# Designing a minibinder for an Enterococcus CdiI protein

The target is a CdiI immunity protein domain-containing protein from Enterococcus.

Target sequence: MNNFFKYIEKGLSGEIDFFKFSIDLEHYLVDHYEEMCSENKEATLYLNDILPEETEKIEPGMNPSNFYEQVKKIVEKSKTL

Starting binder sequence: PSEETRKTVKELSKLIDRAEEALKESAARRAARGLGPTEELKFFFEYVPRLRELLSVVALGLVTPSLAEAIMGLVRKIAKKIIEIASK

Predicted structure:
Amino acid sequence: MNNFFKYIEKGLSGEIDFFKFSIDLEHYLVDHYEEMCSENKEATLYLNDILPEETEKIEPGMNPSNFYEQVKKIVEKSKTL
Amino acid sequence: PSEETRKTVKELSKLIDRAEEALKESAARRAARGLGPTEELKFFFEYVPRLRELLSVVALGLVTPSLAEAIMGLVRKIAKKIIEIASK
Repeated sequence: MNNFFKYIEKGLSGEIDFFKFSIDLEHYLVDHYEEMCSENKEATLYLNDILPEETEKIEPGMNPSNFYEQVKKIVEKSKTL
Repeated sequence: PSEETRKTVKELSKLIDRAEEALKESAARRAARGLGPTEELKFFFEYVPRLRELLSVVALGLVTPSLAEAIMGLVRKIAKKIIEIASK
């Protein structure tokens, strides 16, 4: 899960446009599904269940604050699983 | 893959094609005005091959049914977003 958490940290920093990050995040989860499951299956299933609900809401030009807050909250919960 | 999955894959392939057409039309409208593509158009043009690649994995039966459903949902969502944004 270290690669995923580093990726999330970069996305939450604002270096990446938040809309592009929202698209890429969901793709990341699919691309790295097997690797993430081998590291922590319960956390991976949780992330794949809940993160797409947040990314679905995102459109260009929105205020990103709520999205960043929700992603951070979800990722922190995944660390407890 | 199931008959249902194969049918959905065909529908999503057509949806990706529609998304790519929308991107090309948007770029053409901008070019007619002497403008280059927006950063969103550039991003999406690069992203279309990734969607096709994901869909092919489902079509070949290389993933579990649950991951196949996640992939198909992702393809549908992003292709629709591309069409919406390119049509503005």

All structures and outcomes below are computed predictions, and none has been tested in the lab.

1. Q: What do Y47L and K81R do to the starting binder, our first working design? A: Computed binding drops sharply. Tyr47, on binder helix 2, rests against the target's Ile23 and hydrogen-bonds to its His27. Lys81, on helix 3, bonds to the target backbone at Thr55 and Ile58. The mutant has no reliable bound position, so its contacts cannot tell us which mutation hurts. Neither is kept.

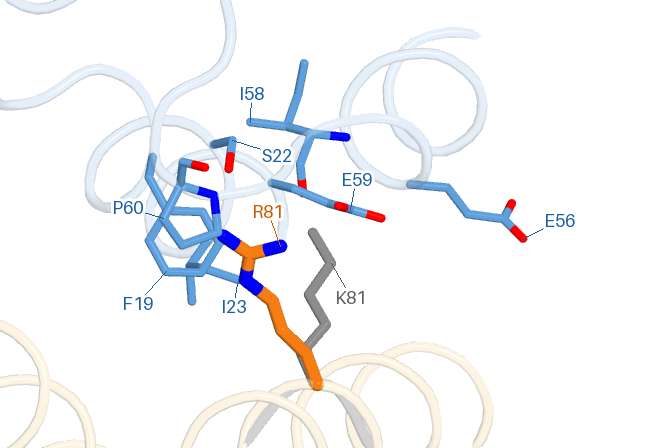
K81R overlaid on the earlier pose near target Phe19, Glu56 and Ile58, with the old side chain gray, the new one orange and target residues blue. Each close-up shows one of several predicted models, with close polar atoms joined by dashes; the text goes by what most predictions agree on, which may be fewer bonds.

2. Q: How about F43N and Y47N, both on helix 2? A: This is a much poorer predicted binder, and we discard it. The original rings cover the target's Lys20, Ile23 and His27, whereas the mutant cannot be placed with confidence. Two short, polar asparagines probably offer too little surface for that stretch of target helix.

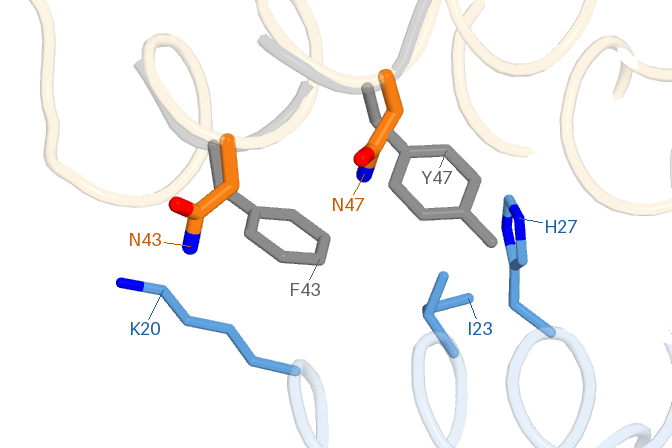
F43N and Y47N overlaid on the earlier pose, beside target Lys20, Ile23 and His27.

3. Q: What happens with K77R, on helix 3? A: Computed binding rises sharply, and this becomes the working design. Arginine keeps lysine's salt bridge to target Glu26 and trades a backbone hydrogen bond to target Pro52 for packing against Pro52 and Glu56. Its broad, flat tip plausibly pairs charge and covers surface at once. Elsewhere, binder Ser66, Lys81 and Lys88 gain polar contacts, while Arg50 loses its bridge to target Asp24.

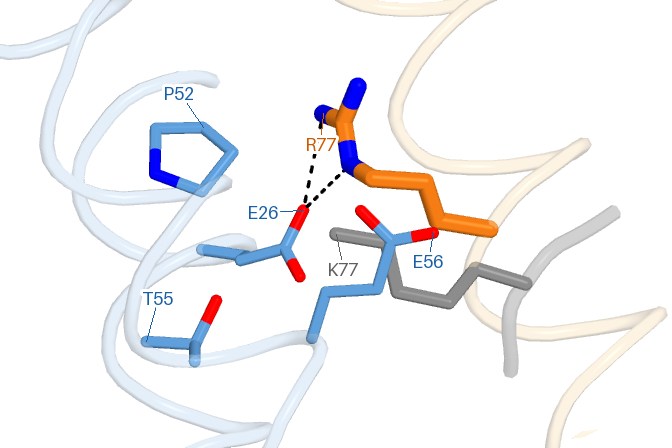
K77R with target Glu26, Pro52 and Glu56.

4. Q: Does L54K, on helix 2, make a difference? A: Predicted binding is about the same, so leucine stays. Leucine touches the target's His27; lysine does too, and also reaches its Val30 and forms a salt bridge with its Asp31. The cost of pulling charged groups out of water may cancel the gain.

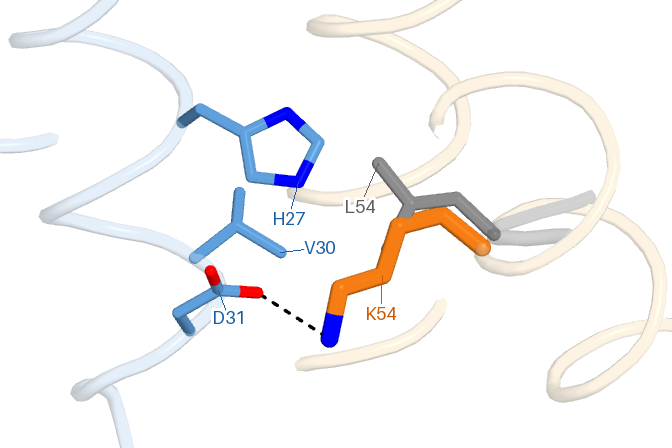
L54K beside target His27, Val30 and Asp31.

5. Q: What comes of F43V with R77V? A: Computed binding falls steeply, and both are dropped. Binder Phe43 lies against target Lys20 and Ile23, and binder Arg77 pairs with target Glu26. With valines, no dependable complex emerges. Losing reach on both helices, along with a positive charge, is a likely cause.

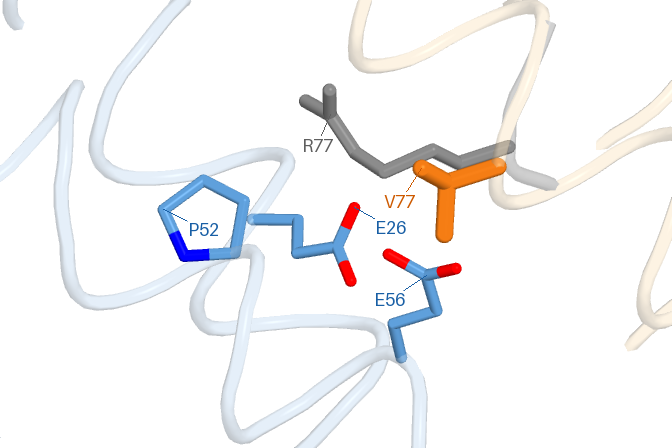
R77V with target Glu26, Pro52 and Glu56.

6. Q: How do E84R and K88R, near the binder's C-terminus, fare? A: They make a better predicted binder and join the working design. Glu84 on helix 3 puts a negative charge beside the target's Glu59, and arginine turns that into a salt bridge. Loop position 88 bridges to the same glutamate before and after. Relief of repulsion is a sensible explanation, though the mutations are not tested separately.

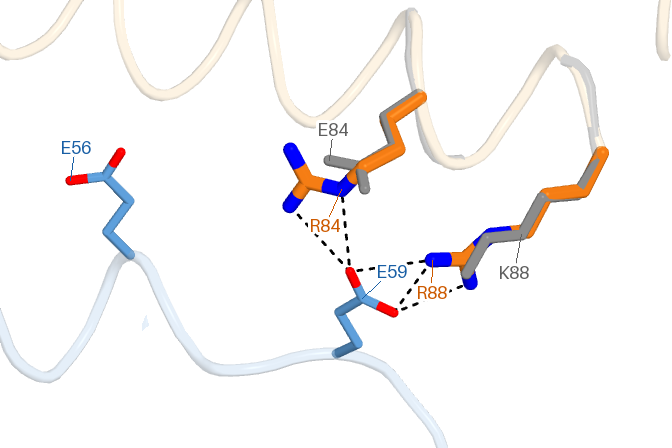
E84R and K88R near target Glu56 and Glu59.

7. Q: What about A28K on helix 1 and S56E on helix 2? A: Computed binding hardly moves, and neither is adopted. These binder positions make no lasting contact with the target before or after, which probably explains why the added charges matter so little.

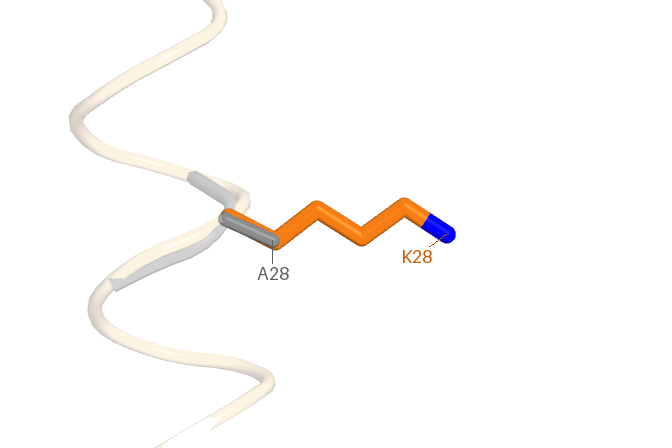
A28K, with no target residue near enough to draw.

8. Q: What is the effect of two tyrosines, E39Y and I78Y? A: Predicted binding holds level, so the working design stands. On helix 3, Ile78 only grazes target Ile23 and Glu26, while tyrosine presses against both and hydrogen-bonds to the glutamate. Tyr39 on helix 2 just brushes target Lys20. Binder Ile85 loses target Phe19, but other contacts form, and the tally does not explain the flat result.

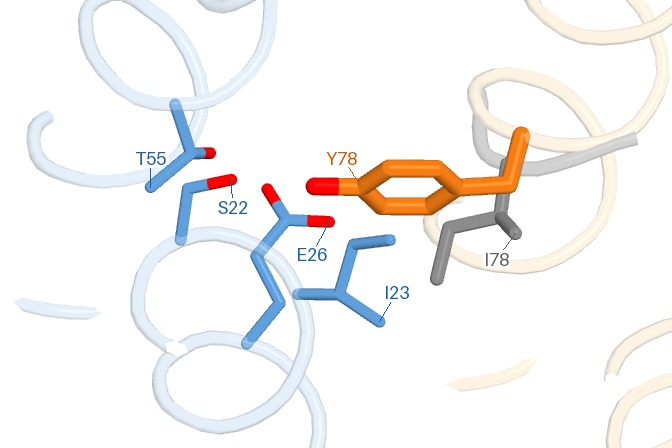
I78Y among target Ser22, Ile23, Glu26 and Thr55.

9. Q: Where do L67H and K81V, both on helix 3, lead? A: To a far poorer predicted binder, which we set aside. Like leucine, binder His67 touches target Tyr33, but it meets target Val30 through a backbone hydrogen bond instead of packing. Binder Lys81 bonds to the target backbone at Thr55, Glu56 and Ile58, which valine's short, nonpolar side chain cannot do. That loss looks costly, although His67 may contribute.

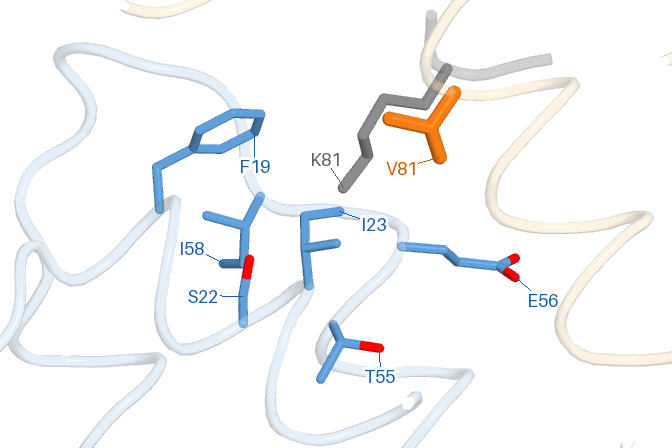
K81V with target Phe19, Thr55, Glu56 and Ile58.

10. Q: How does L74H, in the middle of helix 3, compare? A: Computed binding is essentially unchanged, and Leu74 remains. Histidine preserves leucine's packing against target Glu26 and Val30, touches target His27 and hydrogen-bonds to the glutamate. Burying a more polar group may offset those additions, as may binder Arg77 losing touch with target Glu56.

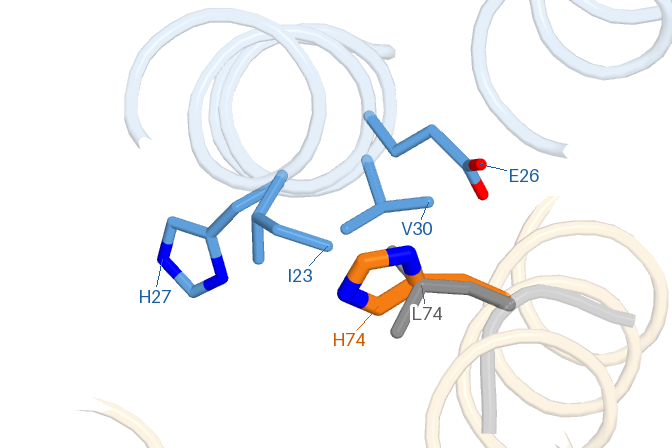
L74H beside target Glu26, His27 and Val30.

11. Q: What do E40T and Y47Q do on helix 2? A: Computed binding goes up, and both enter the working design. Binder Thr40 keeps glutamate's contact with target Pro60 but leaves target Phe19, which binder Phe43 now reaches. Gln47 retains tyrosine's packing on target Ile23 and its hydrogen bond to target His27, so the ring appears dispensable. The contacts give no clear reason for the gain, and neither mutation can claim it alone.

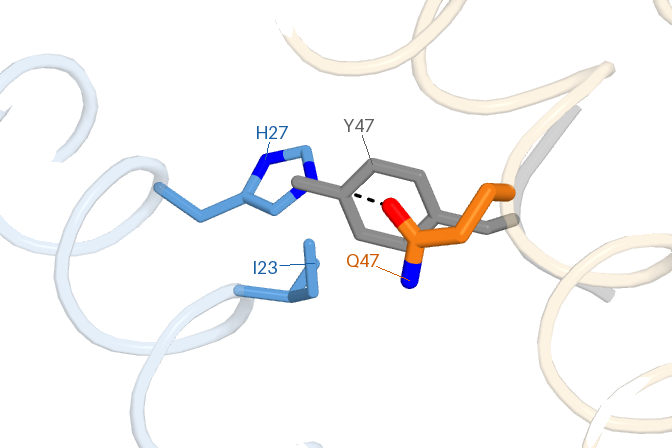
Y47Q with target Ile23 and His27.

12. Q: And L54Q together with K81Y? A: Predicted binding is far weaker, so neither is retained. Binder Gln54 turns a glancing contact into a hydrogen bond with target His27. Tyr81 lies against the target's Phe19, Ile23 and Ile58 and still bonds to the Ile58 backbone, but loses lysine's bonds to Thr55 and Glu56. Those backbone oxygens may need a positively charged donor more than extra packing.

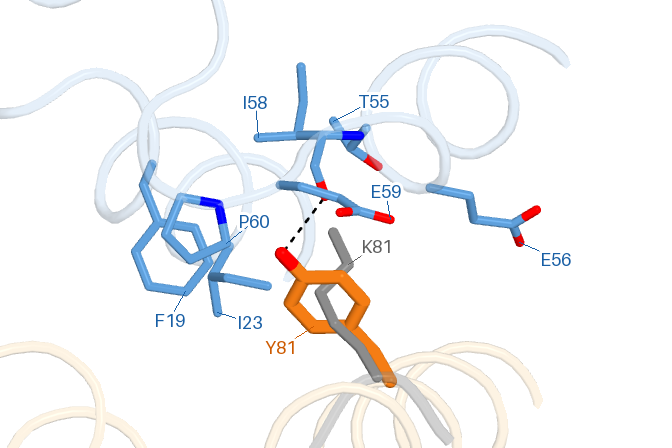
K81Y among target Phe19, Ile23, Thr55, Glu56 and Ile58.

13. Q: What follows from R50S on helix 2 and I71F on helix 3? A: The result is a poorer predicted binder, and the working design stays. Arg50 leans on target His27 and pairs with target Asp31; serine holds neither. Phe71 touches target Val30 as isoleucine does, but nearby binder Ser66 and Leu67 lose contacts. The missing salt bridge, the bulkier ring or both could be responsible.

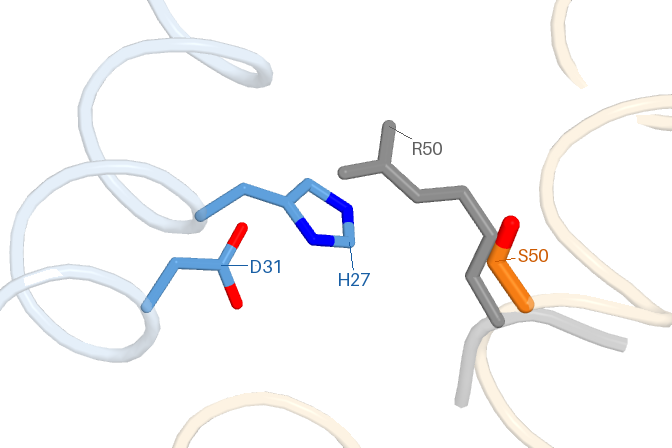
R50S with target His27 and Asp31.

14. Q: Do S66T and I71M, on helix 3, change the picture? A: Computed binding stays much the same, and we keep neither. Threonine loses serine's hydrogen bond to target Tyr33, while methionine takes over isoleucine's contact with target Val30. This suggests that the bond is not essential and that position 71 accepts another aliphatic side chain.

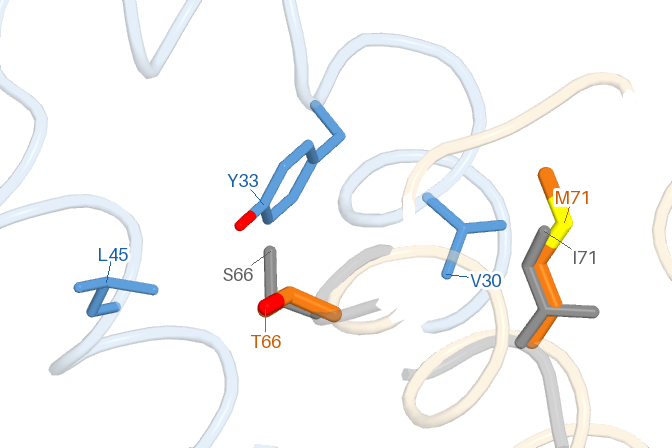
S66T and I71M near target Val30, Tyr33 and Leu45.

15. Q: What does K81R do on its own? A: It gives a comparable predicted binder, so lysine stays. Arginine keeps the backbone bonds to target Thr55 and Ile58, loses the one to Glu56, and adds polar contacts with target Ser22 and Glu26. Either long, positive donor seems to serve. That points toward Y47L as the trouble in design 1, although the surrounding sequence now differs.

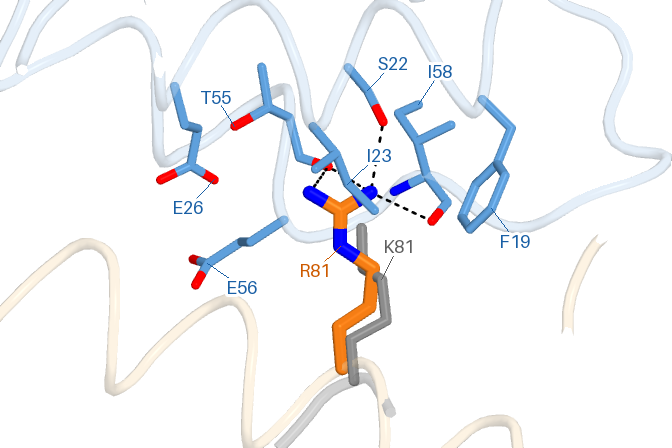
K81R with target Ser22, Glu26, Thr55 and Ile58.

16. Q: How does helix 2 respond to F43I and L54M? A: There is little change in computed binding, and neither carries forward. Phe43 spans target Phe19, Lys20 and Ile23, whereas isoleucine reaches only Phe19. Methionine settles against target His27 and Val30, which Leu54 merely skims. Packing gained at one site may balance packing lost at the other.

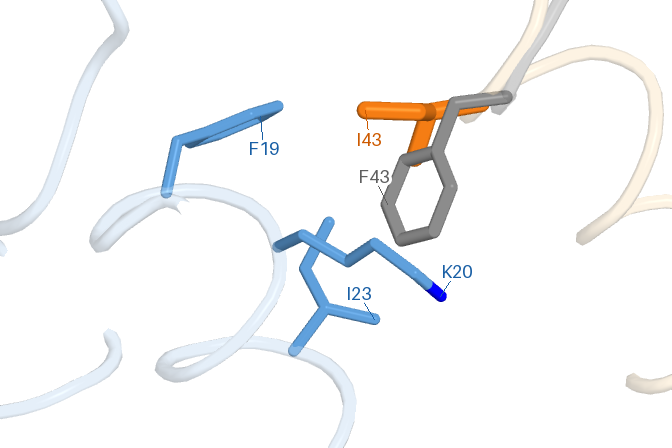
F43I beside target Phe19, Lys20 and Ile23.

17. Q: What if two small residues grow, with T40Y and A70Y? A: Predicted binding is about even, leaving the working design as it is. Tyr40 extends beyond threonine's contact with target Pro60 to Asp17, Phe19 and Lys20. On helix 3, where alanine scarcely touches, Tyr70 covers target Leu29, Val30, Asn48 and Pro52, though binder Leu74 loses target Val30. The contacts do not explain why the larger footprint brings no benefit.

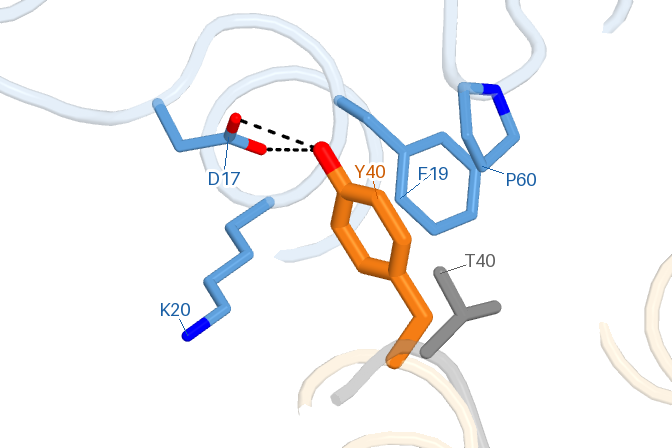
T40Y with target Asp17, Phe19, Lys20 and Pro60.

18. Q: How does L54K behave when paired with V57A? A: Computed binding is again steady, and both are left out. Lysine replaces leucine's light contacts with a hydrogen bond to target His27, packing on its Val30 and a salt bridge to its Asp31. Binder position 57, also on helix 2, has no stable partner either way. As in design 4, the extra bridge seems to add little.

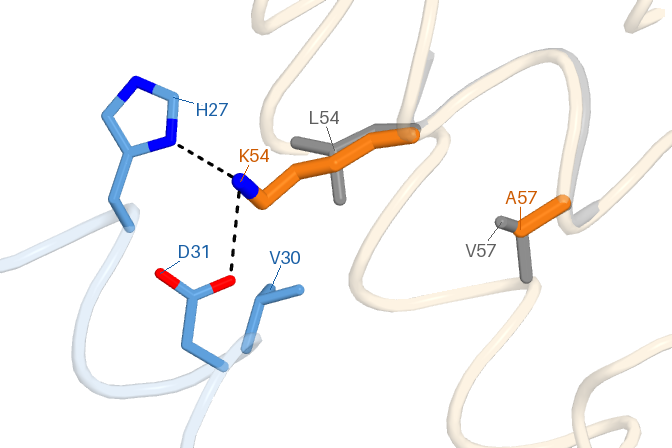
L54K and V57A with target His27, Val30 and Asp31.

19. Q: What happens with R77M and R84A on helix 3? A: Computed binding goes down, so both arginines stay. Methionine still touches target Glu26 and Glu56 but cannot form arginine's salt bridge, and alanine gives up the bridge to target Glu59. Together they suggest that this acidic surface favors positive partners, without showing how the loss divides.

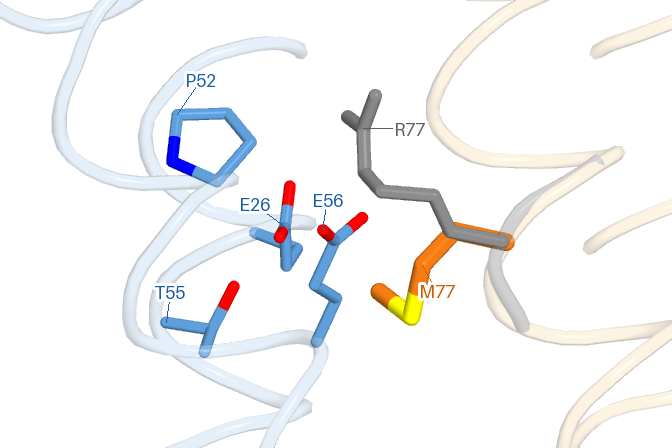
R77M beside target Glu26, Pro52 and Glu56.

The best predicted binder of the series is design 11, which carries E40T, Y47Q, K77R, E84R and K88R. Its computed binding is far above that of the start, and its interface is modelled with confidence.

Final sequence: PSEETRKTVKELSKLIDRAEEALKESAARRAARGLGPTETLKFFFEQVPRLRELLSVVALGLVTPSLAEAIMGLVRRIAKKIIRIASR

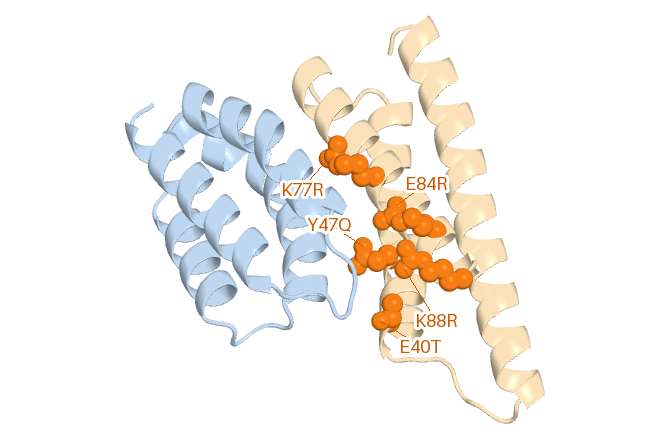
The final complex, with the target pale blue, the binder pale orange and side chains that differ from the start as orange spheres.

So what does this target want? The predictions favor long, positive side chains along binder helix 3 and just beyond it. Arg77, facing target Glu26, is the clearest single gain, and Arg84 and Arg88 both pair with target Glu59. Position 81 does well with lysine or arginine, which can donate hydrogen bonds to the target backbone at Thr55 and Ile58.

They also favor nonpolar cover for the target's Phe19, Ile23, Val30 and Tyr33, supplied by binder Phe43 and Phe44 on helix 2 and Leu67, Ile71, Leu74 and Ile78 on helix 3. Position 47 suits a side chain that both touches target Ile23 and hydrogen-bonds to target His27, as glutamine and tyrosine do. Binder Arg50, paired with target Asp31, appears worth keeping.

The predicted losses all come from paired mutations, so the warnings are less certain. They argue against uncharged residues at binder positions 77 and 81, an acid or alanine at 84, leucine or asparagine at 47, very short side chains at 43, and Ser50 combined with Phe71. Extra tyrosines or a salt bridge from position 54 add contacts, but leave computed binding about where it is.